Client: A loop tyrosine sits amid the binding site on my target, the S1 motif domain-containing protein from Atribacterota.

The target sequence is: MLKKKAVVKYQNGDIIKGWVEEFKPERESFSLFPLIEYSEEERIEIKFFSLKAVFFVKDFIGDKDYKKVRTFNVDLKITPSQRKLIINFLDGEHLYGTSHSYGRYKIGFFVYPVDSKDNSERIFVVHKAIASVRLMKIEI

My starting nanobody is: QLQLVESGGGLVQAGGSMRLSCAASGSISDYVMGWHRQAPGKQRELVAAINGGNPLYDDSVKGRFTISRDNTKNTVYLQMNSLKVEDTAVYYCARLSPNDWPAEYWGQGTQVTVSS

Modelled complex:
Amino acid sequence: MLKKKAVVKYQNGDIIKGWVEEFKPERESFSLFPLIEYSEEERIEIKFFSLKAVFFVKDFIGDKDYKKVRTFNVDLKITPSQRKLIINFLDGEHLYGTSHSYGRYKIGFFVYPVDSKDNSERIFVVHKAIASVRLMKIEI
Amino acid sequence: QLQLVESGGGLVQAGGSMRLSCAASGSISDYVMGWHRQAPGKQRELVAAINGGNPLYDDSVKGRFTISRDNTKNTVYLQMNSLKVEDTAVYYCARLSPNDWPAEYWGQGTQVTVSS
């Protein structure tokens, strides 16, 4: 089973980094293998309802000086099943991305950043951590 | 199958408020529900959707419209405040597909007309 690098952000601001082998948002939790051991156990159980988001990343150490693209313009190709979304988190963070569905999982949904240079390849966002979601019009 | 019946539309002056209701013939608690609108000569567009208690809004209505639901009454609401002439449209209640954004079921629509 392929391990995926993940940065788990909690609603309270805590962050845990590690590897995830099985990520099933229809369940209550998932297992994470921590990058830095915080306990004697090899893996920890992460509950979805306490989370802000799970960032599936290219690298655990991102470029803090990188200025993310916050637009939907350029040659971004989307399918008829995708929508352009702006997600405003309760903590004031904004996320610009596309999503295939809004309702497949009760707890949250997947977002794909608009910026292909983003360290995150895809992000699972938890509804409880979101202040608002804005649907952007599809440009022809 | 599932029937959706909108009510609450009508004529309102700009700056006014209006509440739309959508009564469903069956349970809606496990479904994403939405409001779409179609202005004259334009395509039908998603205005708001709600997954459980979690709303999503078109950018043009954010801060002015509120979608809500009462699962015990199988009813979805759209509270529309600070109405603009541009909000004039036929408003449709819909049950959305969770894997695609197209609606699976539609109501017959209710006319909202905002006069200047």

How should I read the comparisons?

Consultant: That tyrosine is the target's Tyr102, numbering each chain sequentially rather than by an antibody scheme. All structures and binding effects here are computed, not measured.

Client: What does p.Trp101Asp do? In the binder's CDR3, Trp101 lies against target Ser81 to Arg83, Leu85 and His100 to Tyr102, hydrogen bonding to the Ser81 and His100 backbones.

Consultant: It is predicted to destabilize the complex greatly, and no reliable pose emerges. A small, charged side chain probably cannot cover that broad patch.

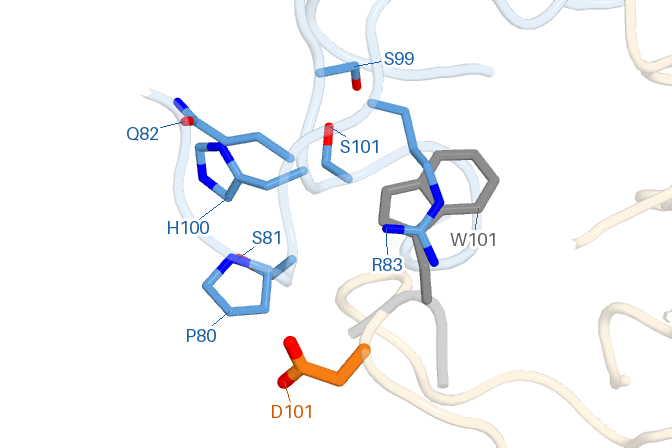
Binder edit p.Trp101Asp, with the old side chain gray, the new one orange, and target residues, including Ser81, Arg83 and His100, blue. Throughout, dashed lines are the polar contacts of just the one model drawn; only those that persist from model to model count as bonds in the text.

Client: And p.Tyr57Arg? This CDR2 tyrosine pairs its backbone with target strand residues Val133 and Leu135.

Consultant: That is predicted to be very harmful, leaving the binding mode uncertain. Backbone bonds alone don't explain it, since arginine can make them too; perhaps the ring supports the binder's local shape.

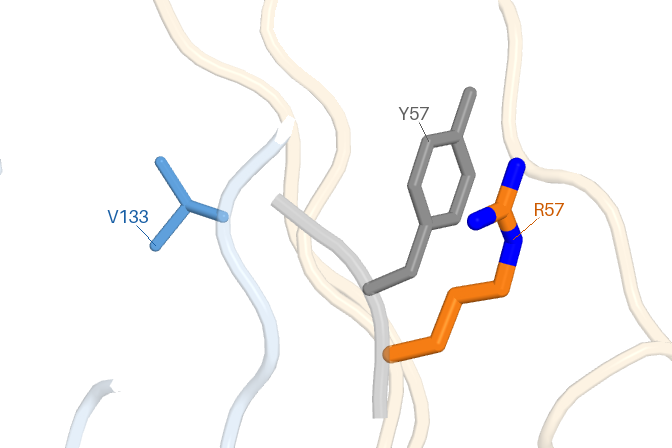
Binder edit p.Tyr57Arg beside target Val133.

Client: What about p.Asp100Leu + p.Trp101Met? Binder Asp100 only grazes target Ser81 and His100, while Trp101 covers its broad patch.

Consultant: The pair is predicted to stabilize the complex and replaces the start as the running best. Leu100 rests on target Arg83 and Tyr102, Met101 skims Pro80 and Arg83, and binder Pro98 gains a backbone bond with target Gly103. Leucine may take over the tryptophan's nonpolar role, though neither edit is isolated.

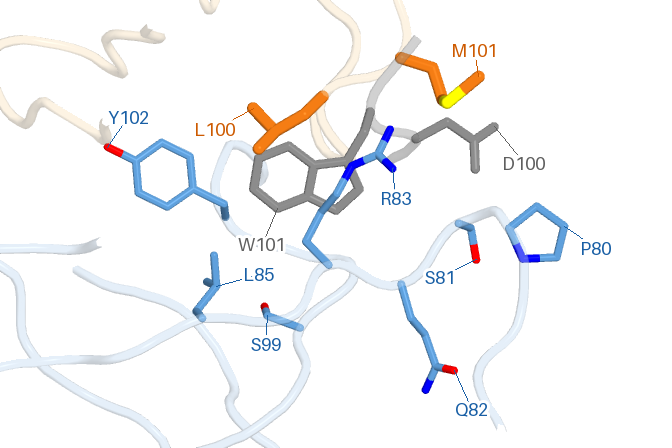
Binder edits p.Asp100Leu + p.Trp101Met near target Pro80, Arg83 and Tyr102.

Client: How does p.Asp30Ser + p.Leu56Lys compare? Asp30 in CDR1 forms a salt bridge with target Lys106; Leu56 in CDR2 contacts target Leu85, Tyr102, Val133 and Leu135.

Consultant: It is predicted to be strongly destabilizing, with no trustworthy pose. A charge in that hydrophobic patch is the likelier cause, although the edits come together.

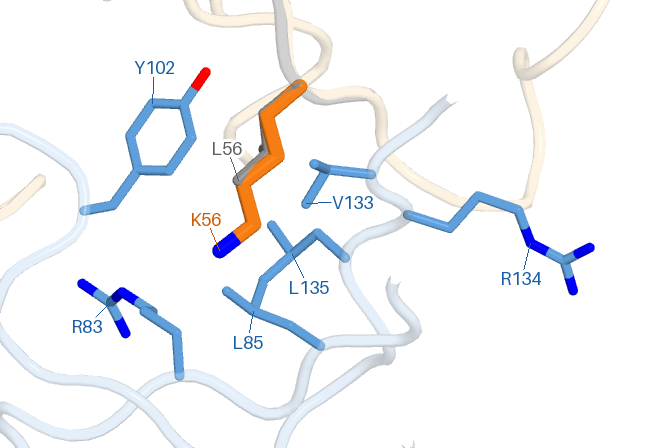
Binder edit p.Leu56Lys, laid onto the earlier design's pose, near target Leu85, Tyr102, Val133 and Leu135.

Client: Consider p.Asn51Ala + p.Pro98Thr. Binder Asn51 bonds to the backbones of target Tyr102 and Tyr105 and touches Tyr102 and Gly103. Binder Pro98 lies against target Gly103 and Arg104.

Consultant: This candidate is predicted to be harmful and is set aside. Ala51 keeps only the Tyr102 packing, while Thr98 retains proline's contacts and adds a backbone bond to Tyr102. Losing the asparagine's hydrogen bonds may outweigh that gain.

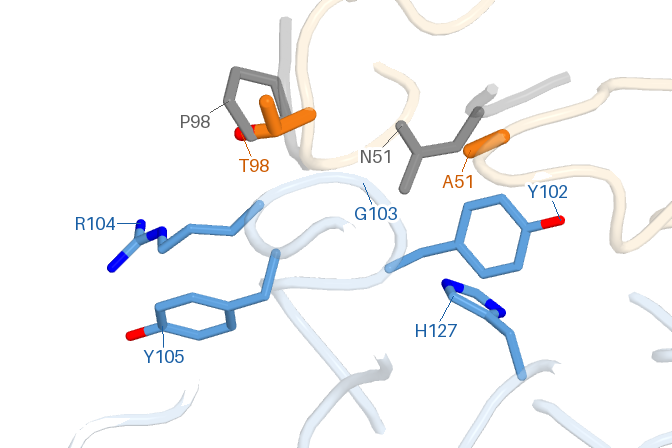
Binder edits p.Asn51Ala + p.Pro98Thr along target Tyr102, Gly103, Arg104 and Tyr105.

Client: What of p.Asn54Leu? Asn54 in CDR2 touches target His127, and its backbone bonds to Tyr102.

Consultant: Leucine is predicted to be helpful and joins the running best. It keeps that bond and nestles among target Tyr102, Phe109, His127, Ile130 and Val133, while binder Pro55 gains a backbone bond with Val133. This largely nonpolar pocket plausibly prefers a hydrocarbon to an amide.

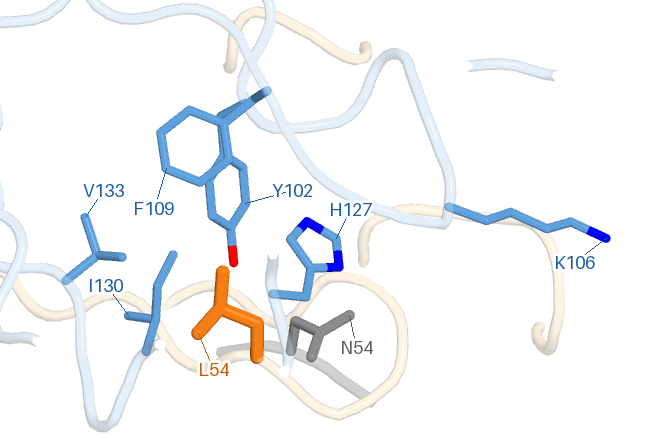
Binder edit p.Asn54Leu among target Tyr102, Phe109, His127, Ile130 and Val133.

Client: And p.Leu56Ile + p.Leu100Ile? Binder Leu56 now meets target Tyr102, Val133 and Leu135; Leu100 contacts Tyr102 and Arg83, with a backbone bond to the latter.

Consultant: Together they are predicted to destabilize the complex severely. Ile56 keeps its partners and adds target Leu85, but Ile100 loses Arg83, and binder Pro55 loses its bond to Val133. Branching nearer the backbone may fit poorly at either position.

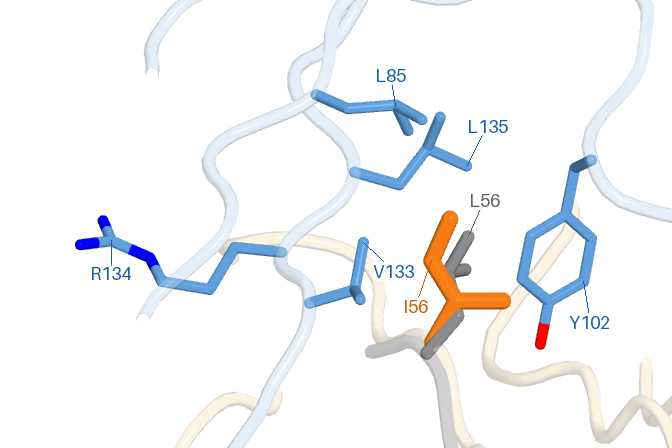
Binder edit p.Leu56Ile against target Leu85, Tyr102, Val133 and Leu135.

Client: How about p.Tyr57Pro + p.Pro98Leu? Binder Tyr57 makes backbone bonds with target Val133 and Leu135, and Pro98 with Gly103.

Consultant: The prediction is very harmful, without a dependable pose. Proline lacks a backbone amide hydrogen, so at 57 it could break the strand pairing; Leu98 may also disturb CDR3.

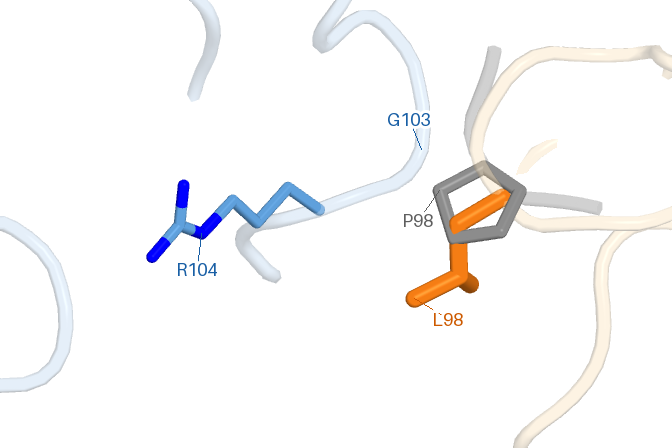
Binder edit p.Pro98Leu beside target Gly103 and Arg104.

Client: What happens with p.Leu54Val + p.Met101Trp? Binder Leu54 occupies the pocket by target His127, and Met101 just brushes Pro80, Ser81 and Arg83.

Consultant: This candidate is predicted to stabilize the complex and becomes the running best. Val54 keeps the backbone bond but packs only against target His127 and Ile130. The restored Trp101 leans on Arg83, and binder Asn99 gains a bond to target Ser81's backbone. Better CDR3 contact may offset the smaller valine, but the credit cannot be divided.

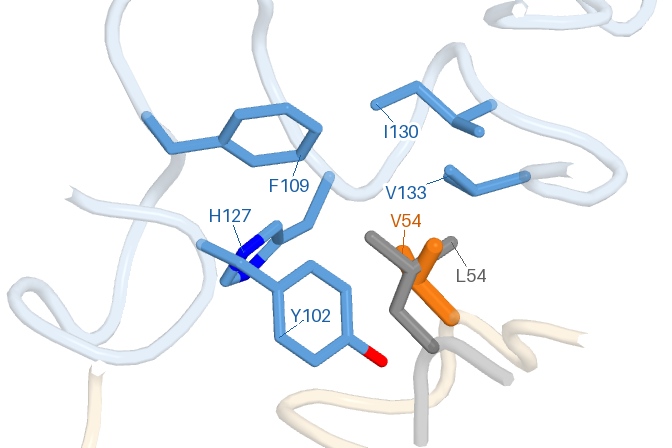
Binder edit p.Leu54Val near target Tyr102, Phe109, His127 and Ile130.

Client: And p.Leu56Tyr + p.Leu100Trp? Both binder leucines touch target Tyr102, with Leu56 also on Val133 and Leu135, and Leu100 on Arg83.

Consultant: A large destabilization is predicted, and no convincing arrangement appears. One or both rings may be too bulky for the space around Tyr102.

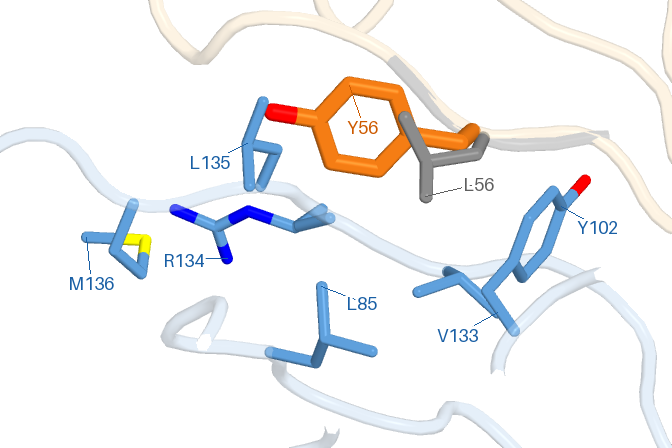
Binder edit p.Leu56Tyr, laid onto the earlier design's pose, near target Tyr102, Val133 and Leu135.

Client: What about p.Val54His + p.Leu100Ile? Binder Val54 sits against target His127 and Ile130, and Leu100 against Arg83 and Tyr102.

Consultant: They are predicted to be highly harmful. His54 loses Ile130, and Ile100 merely grazes target His100. Lost nonpolar packing probably matters more than the few contacts gained elsewhere.

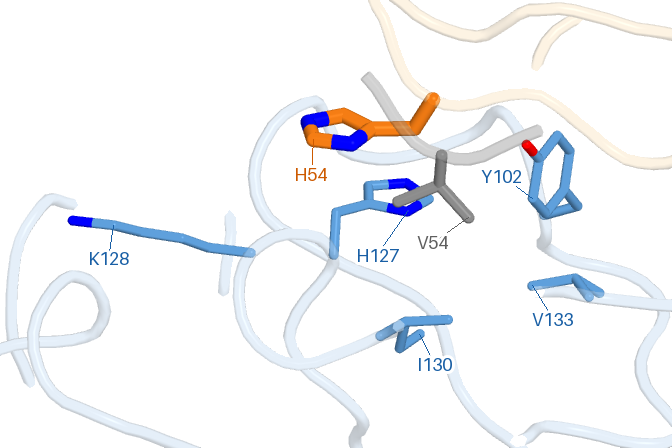
Binder edit p.Val54His near target Tyr102, His127 and Ile130.

Client: How does p.Leu100Phe + p.Trp101Tyr fare? Both existing binder residues touch target Arg83, and Leu100 also meets Tyr102.

Consultant: It is predicted to destabilize the complex sharply. Phe100 actually reaches more of the target, adding Leu85, His100 and Ser101, but Tyr101 shifts to Ser81, and binder Asn99 loses its contacts with Ser81, Arg83 and His100. The phenyl ring may displace its own loop.

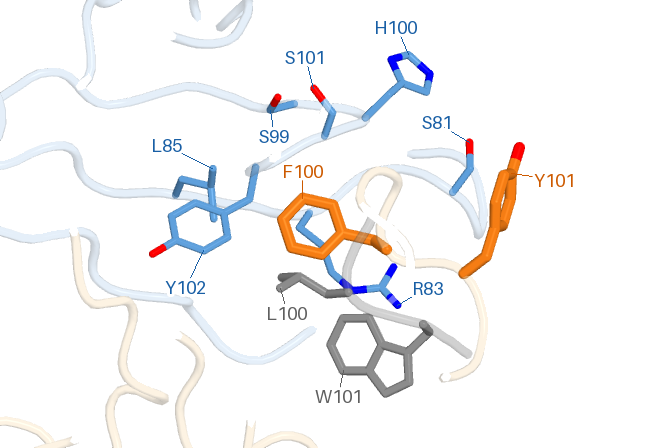
Binder edits p.Leu100Phe + p.Trp101Tyr near target Ser81, Arg83, Leu85 and Tyr102.

Client: And p.Asp30Ser + p.Trp101Tyr, replacing the binder's partners for target Lys106 and Arg83?

Consultant: That is predicted to be harmless but no real gain, so the running best stands. Ser30 has no lasting contact and the salt bridges to target Lys137 disappear, while Tyr101 stays on Arg83. This suggests that binder Lys56 and Phe100 are the main problems in the earlier pairings.

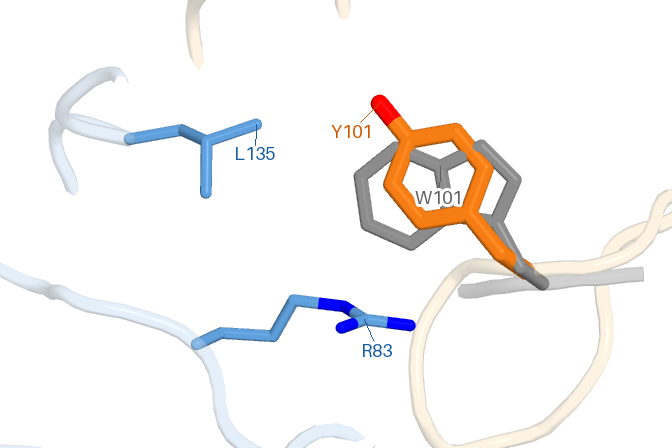
Binder edit p.Trp101Tyr with target Arg83 and Leu135.

Client: What of p.Asp30Tyr + p.Asp58Val? These binder aspartates form salt bridges with target Lys106 and Lys137, respectively.

Consultant: The predicted effect is roughly neutral, and neither edit is kept. Tyr30 lies against Lys106, Val58 hardly reaches target Leu135, and binder Asp59 loses its backbone bond there. Those bridges may contribute little, as is common when water competes for charges.

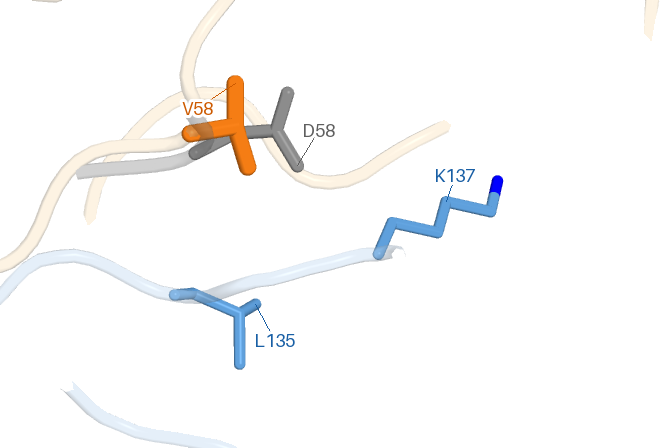
Binder edit p.Asp58Val near target Leu135 and Lys137.

Client: And p.Val32Glu? Val32 in CDR1 rests on target Tyr102 and Gly103.

Consultant: Glutamate is predicted to be very harmful, with no credible pose. It probably forces a longer, charged group into a snug, uncharged contact.

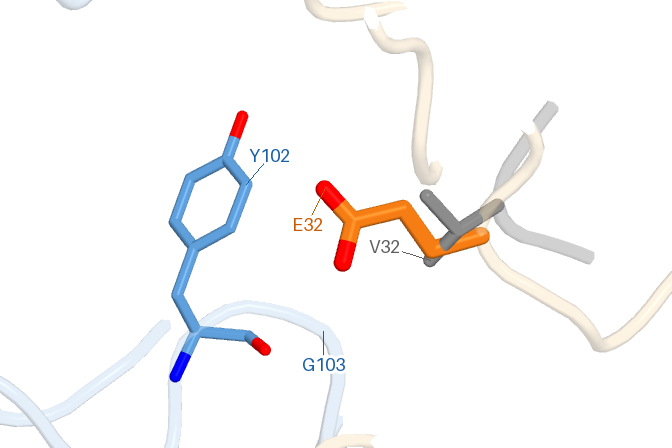
Binder edit p.Val32Glu beside target Tyr102 and Gly103.

Client: Which candidate ranks highest overall?

Consultant: The one differing from the start by p.Asn54Val + p.Asp100Leu, which is predicted to form a far more stable complex.

Its sequence is: QLQLVESGGGLVQAGGSMRLSCAASGSISDYVMGWHRQAPGKQRELVAAINGGVPLYDDSVKGRFTISRDNTKNTVYLQMNSLKVEDTAVYYCARLSPNLWPAEYWGQGTQVTVSS

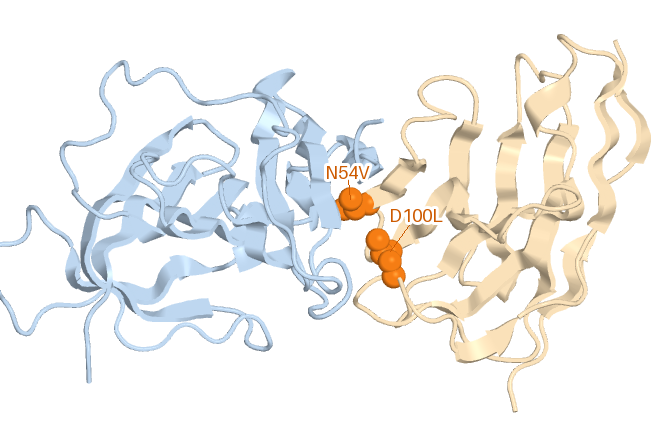
The whole final complex, target pale blue and binder pale orange, with the binder's Val54 and Leu100 side chains as orange spheres.

Client: So what does this target want from a binder?

Consultant: The predictions favor aliphatic side chains around target Tyr102: binder Val32, Leu56 and Leu100, with valine or leucine at 54 facing target His127 and Ile130. They favor keeping binder Tyr57 paired with the target strand, Asn51 and Pro98 along the target loop, and tryptophan or tyrosine at 101 against target Arg83. The salt bridges from binder positions 30 and 58 look dispensable.

They argue against the charged replacements at binder positions 32, 56, 57 and 101, proline at 57, and isoleucine or aromatic rings at 56 and 100, though several of those warnings rest on paired edits.